The starting design is a 124-residue nanobody that sets all three CDR loops against a helix, a strand and the adjoining loops of phosphoglycerate mutase from Pseudomonadota. All structures and binding changes here are computed predictions, unconfirmed by measurement.

Target: MTQTHIILVRHGEAASLWSEHHDPGLSADGIAQADRVSKTFGGKFLSYKLCSSPKSRAIETMKPIALEQAKEFIIQDIFSEIPSHDIQSEHKQEWLQNIFQLPLEELPESVKVWRQDLIQWLESCADNAIITTHFMVINALVSYLTKQNTIAYFYPGYASRTEIWLKGGSLIKLKLGDDKKTVINL

Starting nanobody: QVQLVESGGGLVQAGGSLTLSCVASGRTRIILMVGWFRQAPGKEREFVAAIDLVRDTTNYADSVKGRFTISRDDAKNTVYLQMNSLKPEETAVYYCAASTDYGPVDEPESYDYWGQGTQVTVSS

The predicted pose of the binder on its target:
């Protein structure tokens, strides 16, 4: 059976919301983080599919990666962060902390659907890929693959690389990205 | 960020039994593999047994299968190696190892965290 290698890159640090639109791009530090991670993808990744979530911070993290690979990338909604649309902005962080504590069966229905869609994508994925995405997307996939009872698993840092190897849909190798507490953008 | 402490080693006669313990502390929640390796003087570290926490399976070196049992107590963050029908050639320092990454359970390179070891001596 063919091995599939998926590299999940968390977006770099986002710019301050006070100086940006609702979908801010990368801060100066975020741009530097994206540049540094792009240089880790040398020639052995030229055959990899490049994908990004539709958020500006993820797209801006993918751009130097795509430039290094001299390739286009695809924007896919499936890689969007955990749905929090119905949560008031000032309550989003408290809401997320509650999500971290819930058993999978107690997650809100919108979160369960979002998670199930990610799992279905993972199970149908046949291409090696580099994907710029978000904190909870990485956690949802890793917690699923490691059979955890909660959706939150670890704290992937800005522009960190979490690597998943699958064979016949089964996890055969996992390398976690840098585990570092950061602001989680919702 | 994970610390491992082995205990339970000692002197035992051939055919005897011994139980090793490995207590983990620190960020134990994200450990995905735990194993036992051993090293006799002048030899390379060799695989003995492991728990694959992703598949919830156990793996054993052929030389110990049927005689050794690896198990765990999650409440105590402890992994055990029950060793029965011990042979003199099993005299070695036994090491507990753990990883927060996932990969081949029988390779020392897969493991990021190691204990200091416990001596097992099997007399004939």
């Amino acid at each position: 059976m063919t091995q599939t290698h998926i590299i999940l890159v968390r977006h770099g640090e986002a710019a301050s919301l006070w100086s940006e639109h609702h979908d801010p791009g990368l801060s100066a530090d975020g741009i530097a983080q994206a540049d540094r991670v792009s240089k880790t993808f040398g020639g052995k990744f030229l055959s990899y599919k490049l994908c990004s979530s539709p958020k500006s911070r993820a797209i801006e993290t993918m751009k130097p990666i795509a430039l290094e690979q001299a390739k286009e990338f695809i924007i896919q909604d499936i890689f969007s962060e955990i749905p929090s649309h119905d949560i008031q902005s000032e309550h989003k962080q408290e809401w997320l902390q509650n999500i971290f504590q819930l058993p999978l069966e107690e997650l809100p229905e919108s979160v369960k659907v979002w998670r199930q869609d990610l799992i279905q994508w993972l199970e149908s994925c046949a291409d090696n890929a580099i994907i710029t995405t978000h904190f909870m997307v990485i956690n949802a996939l890793v917690s699923y693959l490691t059979k955890q009872n909660t959706i939150a698993y670890f704290y992937p840092g800005y522009a960190s690389r979490t690597e998943i190897w699958l064979k016949g849909g089964s996890l055969i190798k996992l390398k976690l990205g840098d585990d570092k507490k950061t602001v989680i953008n919702l | 960020q994970v610390q491992l402490v082995e205990s339970g080693g000692g002197l035992v006669q051939a055919g005897g039994s011994l139980t090793l313990s490995c207590v983990a502390s620190g960020r134990t929640r994200i450990i995905l593999m735990v194993g036992w390796f051993r090293q006799a003087p002048g030899k390379e570290r060799e695989f003995v047994a492991a728990i694959d926490l992703v598949r919830d399976t156990t793996n054993y070196a052929d030389s110990v299968k049927g005689r050794f049992t690896i198990s765990r107590d999650d409440a105590k963050n402890t992994v055990y190696l029950q060793m029965n029908s011990l042979k003199p050639e099993e005299t070695a320092v036994y090491y507990c190892a753990a990883s927060t990454d996932y990969g081949p359970v029988d390779e020392p390179e897969s493991y990021d965290y190691w204990g200091q070891g416990t001596q097992v001596t099997v007399s004939s």

Numbering is sequential along each chain, with no antibody scheme; every residue numbered above 124 below is the target's.

In CDR3, Y102 lies along target residues L171 to L174 and pairs backbone to backbone with L174. D101 rests against L174 and K175 and hydrogen-bonds to the L176 backbone. In CDR2, R55 bonds to the L171 backbone, while V54 joins CDR1's L32 against T146. Elsewhere in CDR1, R29 and I30 hydrogen-bond to Y153, and R27 forms a salt bridge with D179. This design is the first baseline.

## Trial 1: D101E, Y102E

With D101E and Y102E, the nanobody is far less likely to bind, by the model. No reliable pose emerges. Glutamate probably substitutes poorly for a ring lying against target leucines and isoleucine, although the two replacements cannot be judged separately.

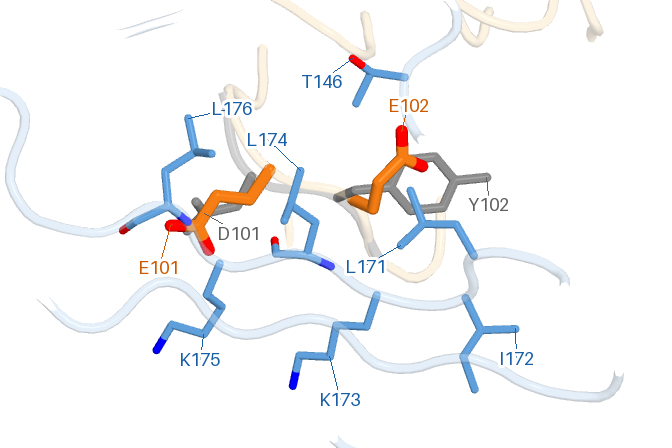
D101E and Y102E overlaid on the baseline pose near target L171 to L176, with old side chains gray, new ones orange and target residues blue. Here and below, any dashes link polar atoms that lie close in one sampled model; only those that persist from model to model count as bonds in the text.

## Trial 2: D101L, Y102P

D101L with Y102P is expected to give a much weaker binder. Its placement is uncertain, but chemistry suggests a cause. Leucine lacks the hydrogen-bonding side chain that D101 offers L176, and proline, having no backbone NH, may disrupt pairing with L174.

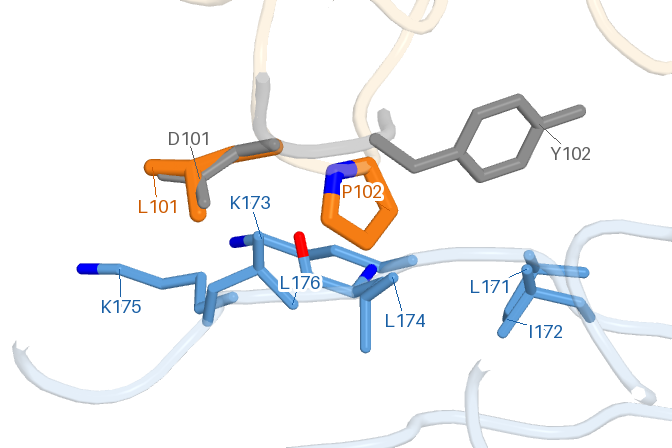
D101L and Y102P on the baseline pose, beside target L171 to L176.

## Trial 3: R29D, L32F, G103I

The modelled interface deteriorates sharply with R29D, L32F and G103I. There is no dependable structure to inspect. Reversed charge near Y153, a larger ring against T146 and lost glycine flexibility beside the target strand are all possible costs.

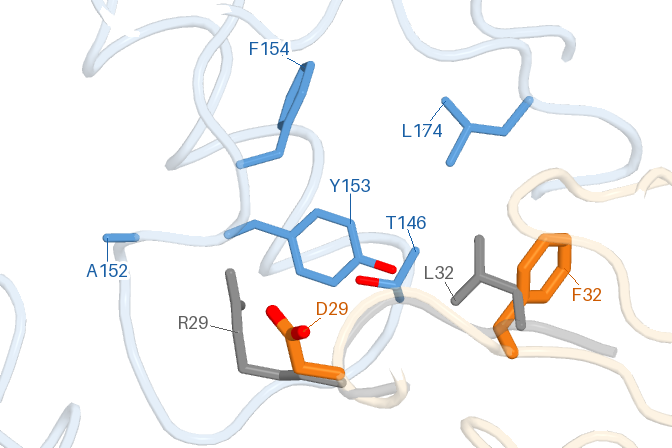
R29D and L32F on the baseline pose, near target T146 and Y153.

## Trial 4: I30L, R55Y

I30L and R55Y make binding far less likely, by the model. In the baseline, I30 lies against Y153 and R55 bonds to the L171 backbone. Tyrosine may not reproduce arginine's flexible reach, but the variant cannot be placed well enough to tell.

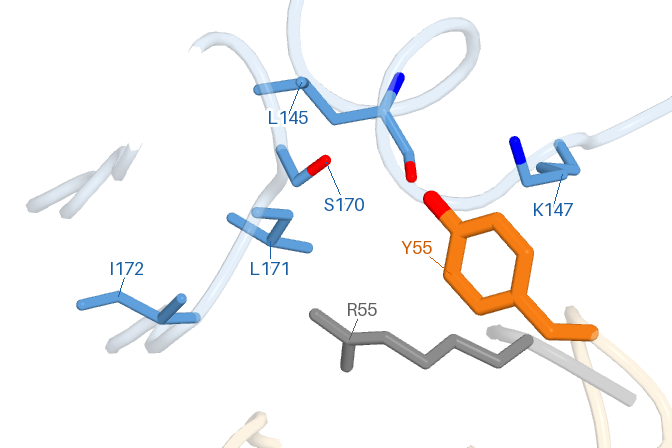
R55Y on the baseline pose, near target S170, L171 and I172.

## Trial 5: L32Q, R55S, T100H

A much weaker binder is expected from L32Q, R55S and T100H. The nanobody docks differently: Q32 bonds to Y153 and touches L176, S55 bonds to Q148 and touches Y153, and H100 finds no steady partner. These contacts apparently fail to compensate for the old arrangement on T146 and L171.

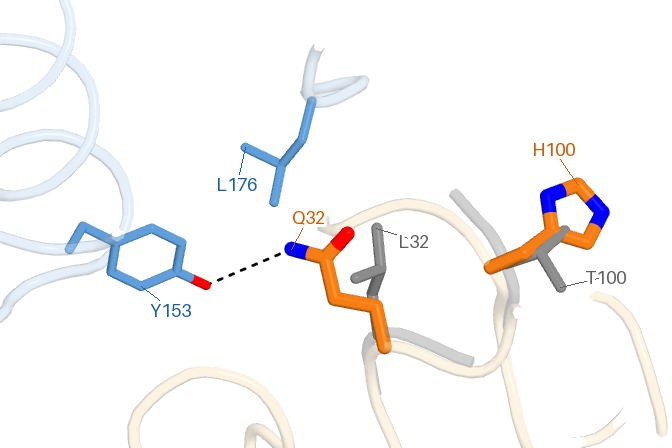
L32Q and T100H near target Y153 and L176, with the old binder laid onto the new pose.

## Trial 6: L32W, T100W, D101M

L32W, T100W and D101M cause a large deterioration in the modelled interface. The binding geometry is unresolved. Two tryptophans may crowd the surface around T146 and L176, while methionine removes the carboxylate that suits the L176 backbone.

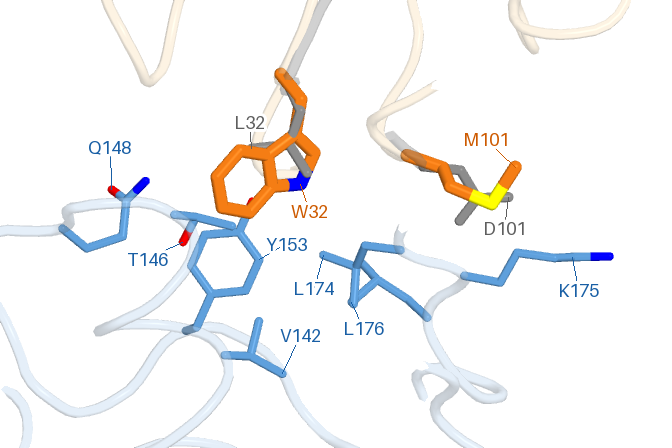
L32W and D101M on the baseline pose, near target T146, K175 and L176.

## Trial 7: L32T, V54Y, Y102H

By the model, a nanobody carrying L32T, V54Y and Y102H is far less likely to bind. Both residues resting on T146 change shape, and the ring on the strand becomes smaller and more polar. Without a trustworthy pose, either region could be responsible.

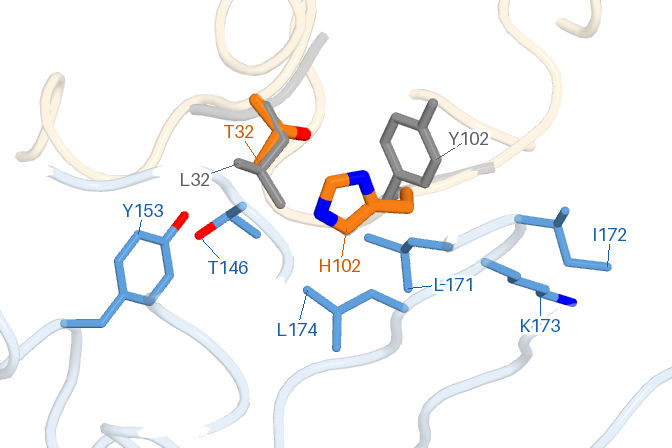
L32T and Y102H on the baseline pose, near target T146 and L171 to L174.

## Trial 8: L32I, V54P

The pair L32I and V54P is expected to bind much more weakly. Both original residues touch T146, and their successors cannot be located reliably. Isoleucine branches closer to the backbone and proline restricts it, so loop shape may suffer even though both remain nonpolar.

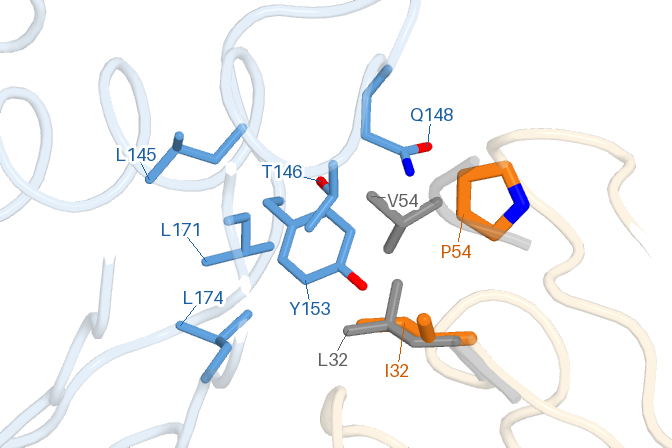
L32I and V54P on the baseline pose, near target T146 and L171.

## Trial 9: I30R, T100L

With I30R and T100L, the modelled interface improves. Where I30 engages only Y153, R30 bonds to that residue's backbone, lies against Y153 and F154, and forms a salt bridge with D179. L100, like threonine before it, only grazes L176. Arginine's length and charge suit this aromatic and acidic patch, although its contribution is not isolated. Both replacements enter the baseline.

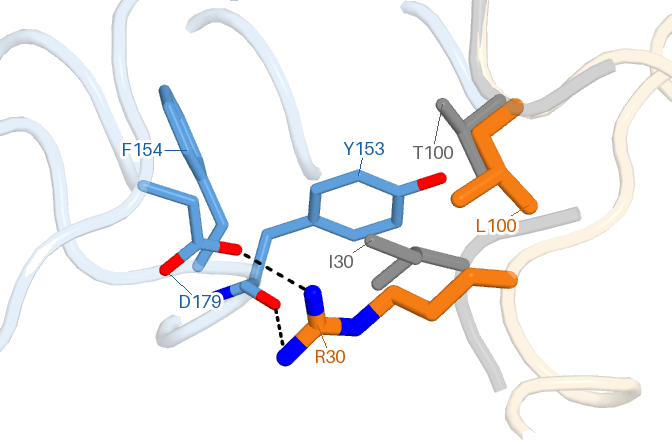
I30R and T100L, with target Y153, F154 and D179.

## Trial 10: L32A, D101E

Adding L32A and D101E makes the design far less likely to bind, by the model. Alanine shortens the side chain on T146, and glutamate lengthens the acid bonded to L176. No convincing pose results, so contacts do not explain the loss.

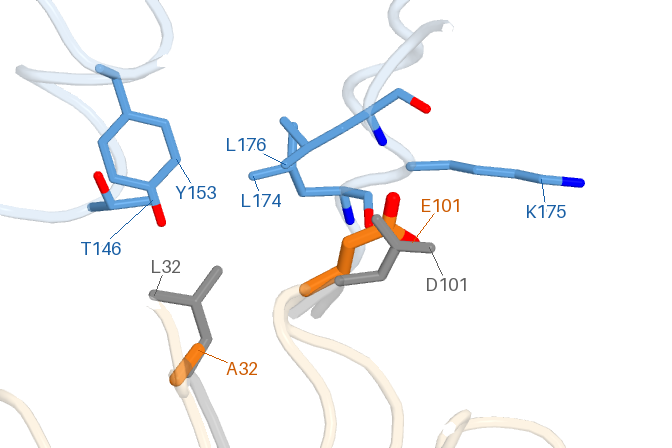
L32A and D101E on the baseline pose, near target T146, K175 and L176.

## Trial 11: R27S, R30E, V54N

The modelled interface deteriorates greatly under R27S, R30E and V54N. Both arginines paired with D179 disappear, one becoming an acid that could repel it, and a nonpolar contact on T146 turns polar. These are plausible causes only, since the new pose is uncertain.

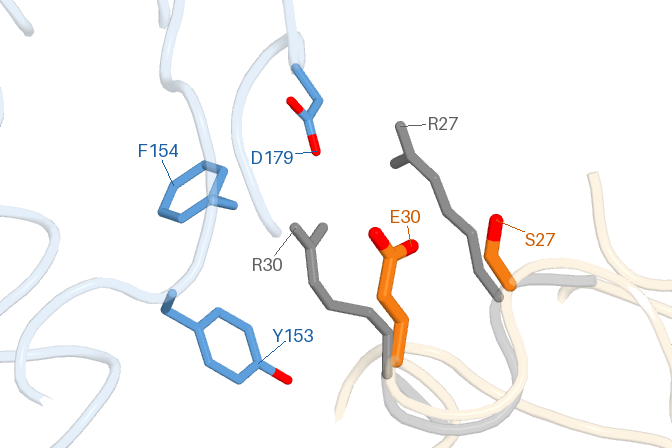
R27S and R30E on the baseline pose, near target Y153, F154 and D179.

## Trial 12: I31P, D101E

I31P with D101E is expected to give a stronger binder, and both join the baseline. E101 keeps the bond to the L176 backbone, adding packing against L176 and a salt bridge with K175, plausibly through its extra reach.

Position 31 has no steady target contact before or after, yet CDR1 rearranges: R29 takes over from R30 on Y153 and touches F154, while R27 releases D179. Proline may be reshaping the loop. Since trial 10 also contains D101E, the accompanying replacement evidently matters.

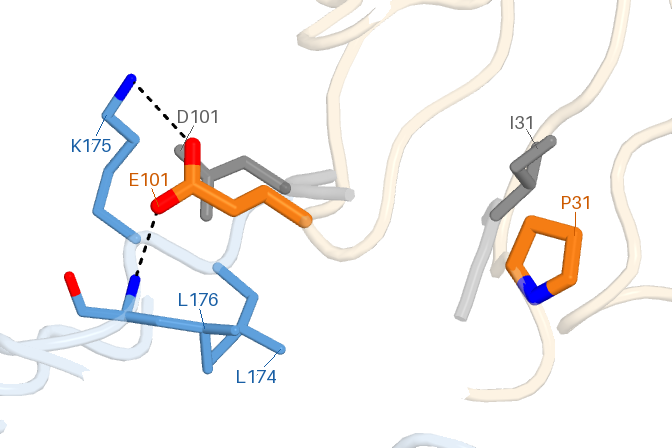
I31P and D101E, with target L174, K175 and L176.

## Trial 13: L32A, S110N, D112Q

L32A, S110N and D112Q make binding more likely, by the model, and all are carried forward. A32 only brushes T146 and Y153, where leucine packs against both. N110 has no steady contact, and Q112 just reaches L176. Meanwhile R27 settles against Y155, and R29 trades its links to Y153, F154 and D179 for A152.

The direct contacts do not explain the gain. Alanine may suit the proline-containing loop better than the loop of trial 10, or the CDR3 replacements may help indirectly.

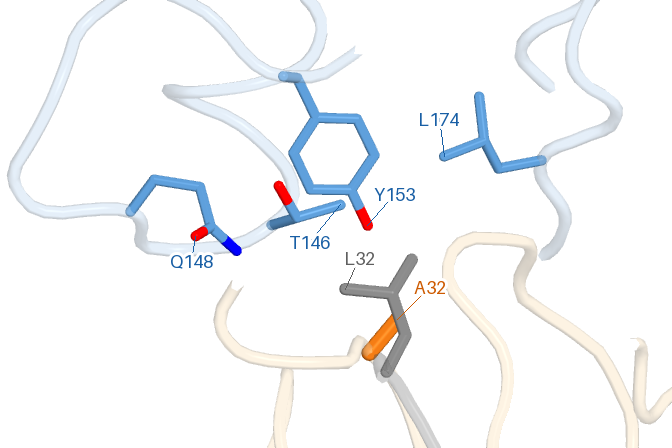
L32A, with target T146, Q148, Y153 and L174.

## Trial 14: R29N, E101D, Y102M

A weaker binder is expected from R29N, E101D and Y102M. M102 preserves strand packing and backbone pairing, so these do not require a ring. D101, however, loses the K175 salt bridge and L176 packing, and N29 engages Y153 instead of A152. R55 also releases L171, and R27 leaves Y155. New contacts with T146 and Y153 apparently do not offset these losses.

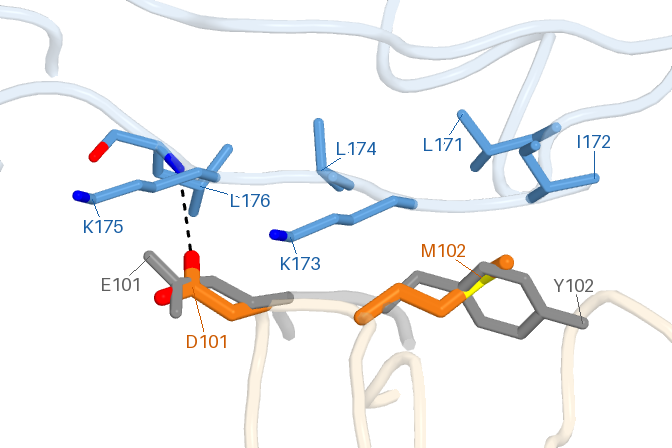
E101D and Y102M, with target L171 to L176.

## Trial 15: L100S, Y102R

After L100S and Y102R, the modelled interface deteriorates severely. In the baseline, L100 now lies against Y153 and bonds to it through its own backbone. Serine offers less packing surface, and arginine brings charge to the strand's nonpolar side chains. Both are reasonable suspects, but no reliable pose confirms either.

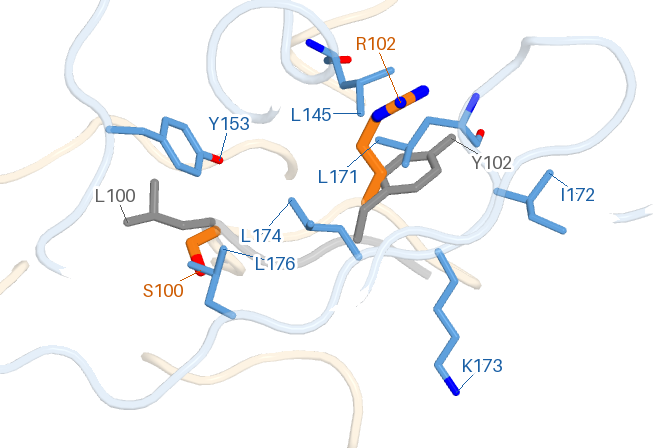
L100S and Y102R on the baseline pose, near target Y153, L171 and L174.

## Trial 16: P31I, R55K, E101D

P31I, R55K and E101D leave the nanobody far less likely to bind, by the model. K55 keeps the positive charge but loses the bond to L171, and D101 gives up the K175 salt bridge. I31 makes no steady contact, yet CDR1 shifts again: R27 and R29 leave Y155 and A152, while R30 engages Q148, A152 and Y153. This fits an indirect role for position 31 without proving one.

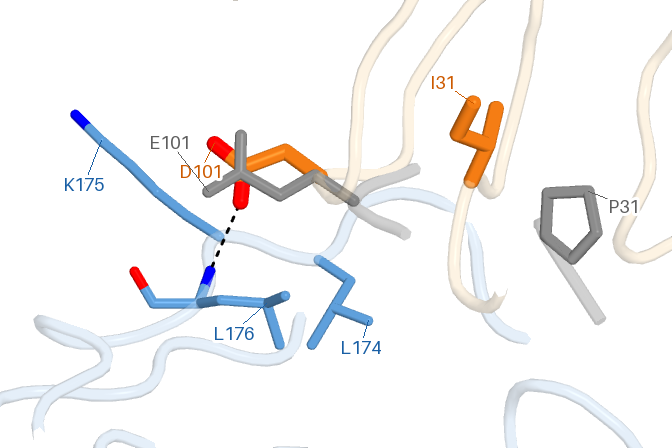
P31I and E101D, with target L174, K175 and L176.

## What the predictions favor

The best design comes from trial 13 and is expected to be a much stronger binder than the start. It carries I30R, I31P, L32A, T100L, D101E, S110N and D112Q, and its interface is predicted with confidence.

Final nanobody: QVQLVESGGGLVQAGGSLTLSCVASGRTRRPAMVGWFRQAPGKEREFVAAIDLVRDTTNYADSVKGRFTISRDDAKNTVYLQMNSLKPEETAVYYCAASLEYGPVDEPENYQYWGQGTQVTVSS

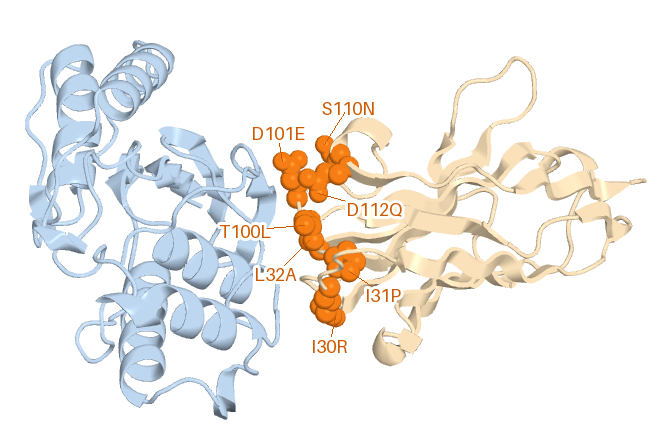
The final complex, with the target pale blue, the binder pale orange and side chains that differ from the start as orange spheres.

The predictions favor a CDR3 laid along the target strand. Position 102 suits a large, uncharged side chain such as tyrosine, with a backbone free to pair with L174. Position 101 suits an acid long enough to engage both K175 and the L176 backbone, and leucine at 100 supplies packing against Y153.

In CDR2, they favor valine at 54 against L171 and arginine at 55 bonding to its backbone. In CDR1, arginines at 27, 29 and 30 meet Y155, A152 and Q148, alongside proline at 31 and, in that setting, alanine at 32.

The predictions disfavor combinations that put charge or proline at 102, nonpolar residues at 101, acids at 29 or 30, or aromatic bulk at 32, or that remove arginine from 55. Because every trial changes several residues, these preferences apply most safely as a set.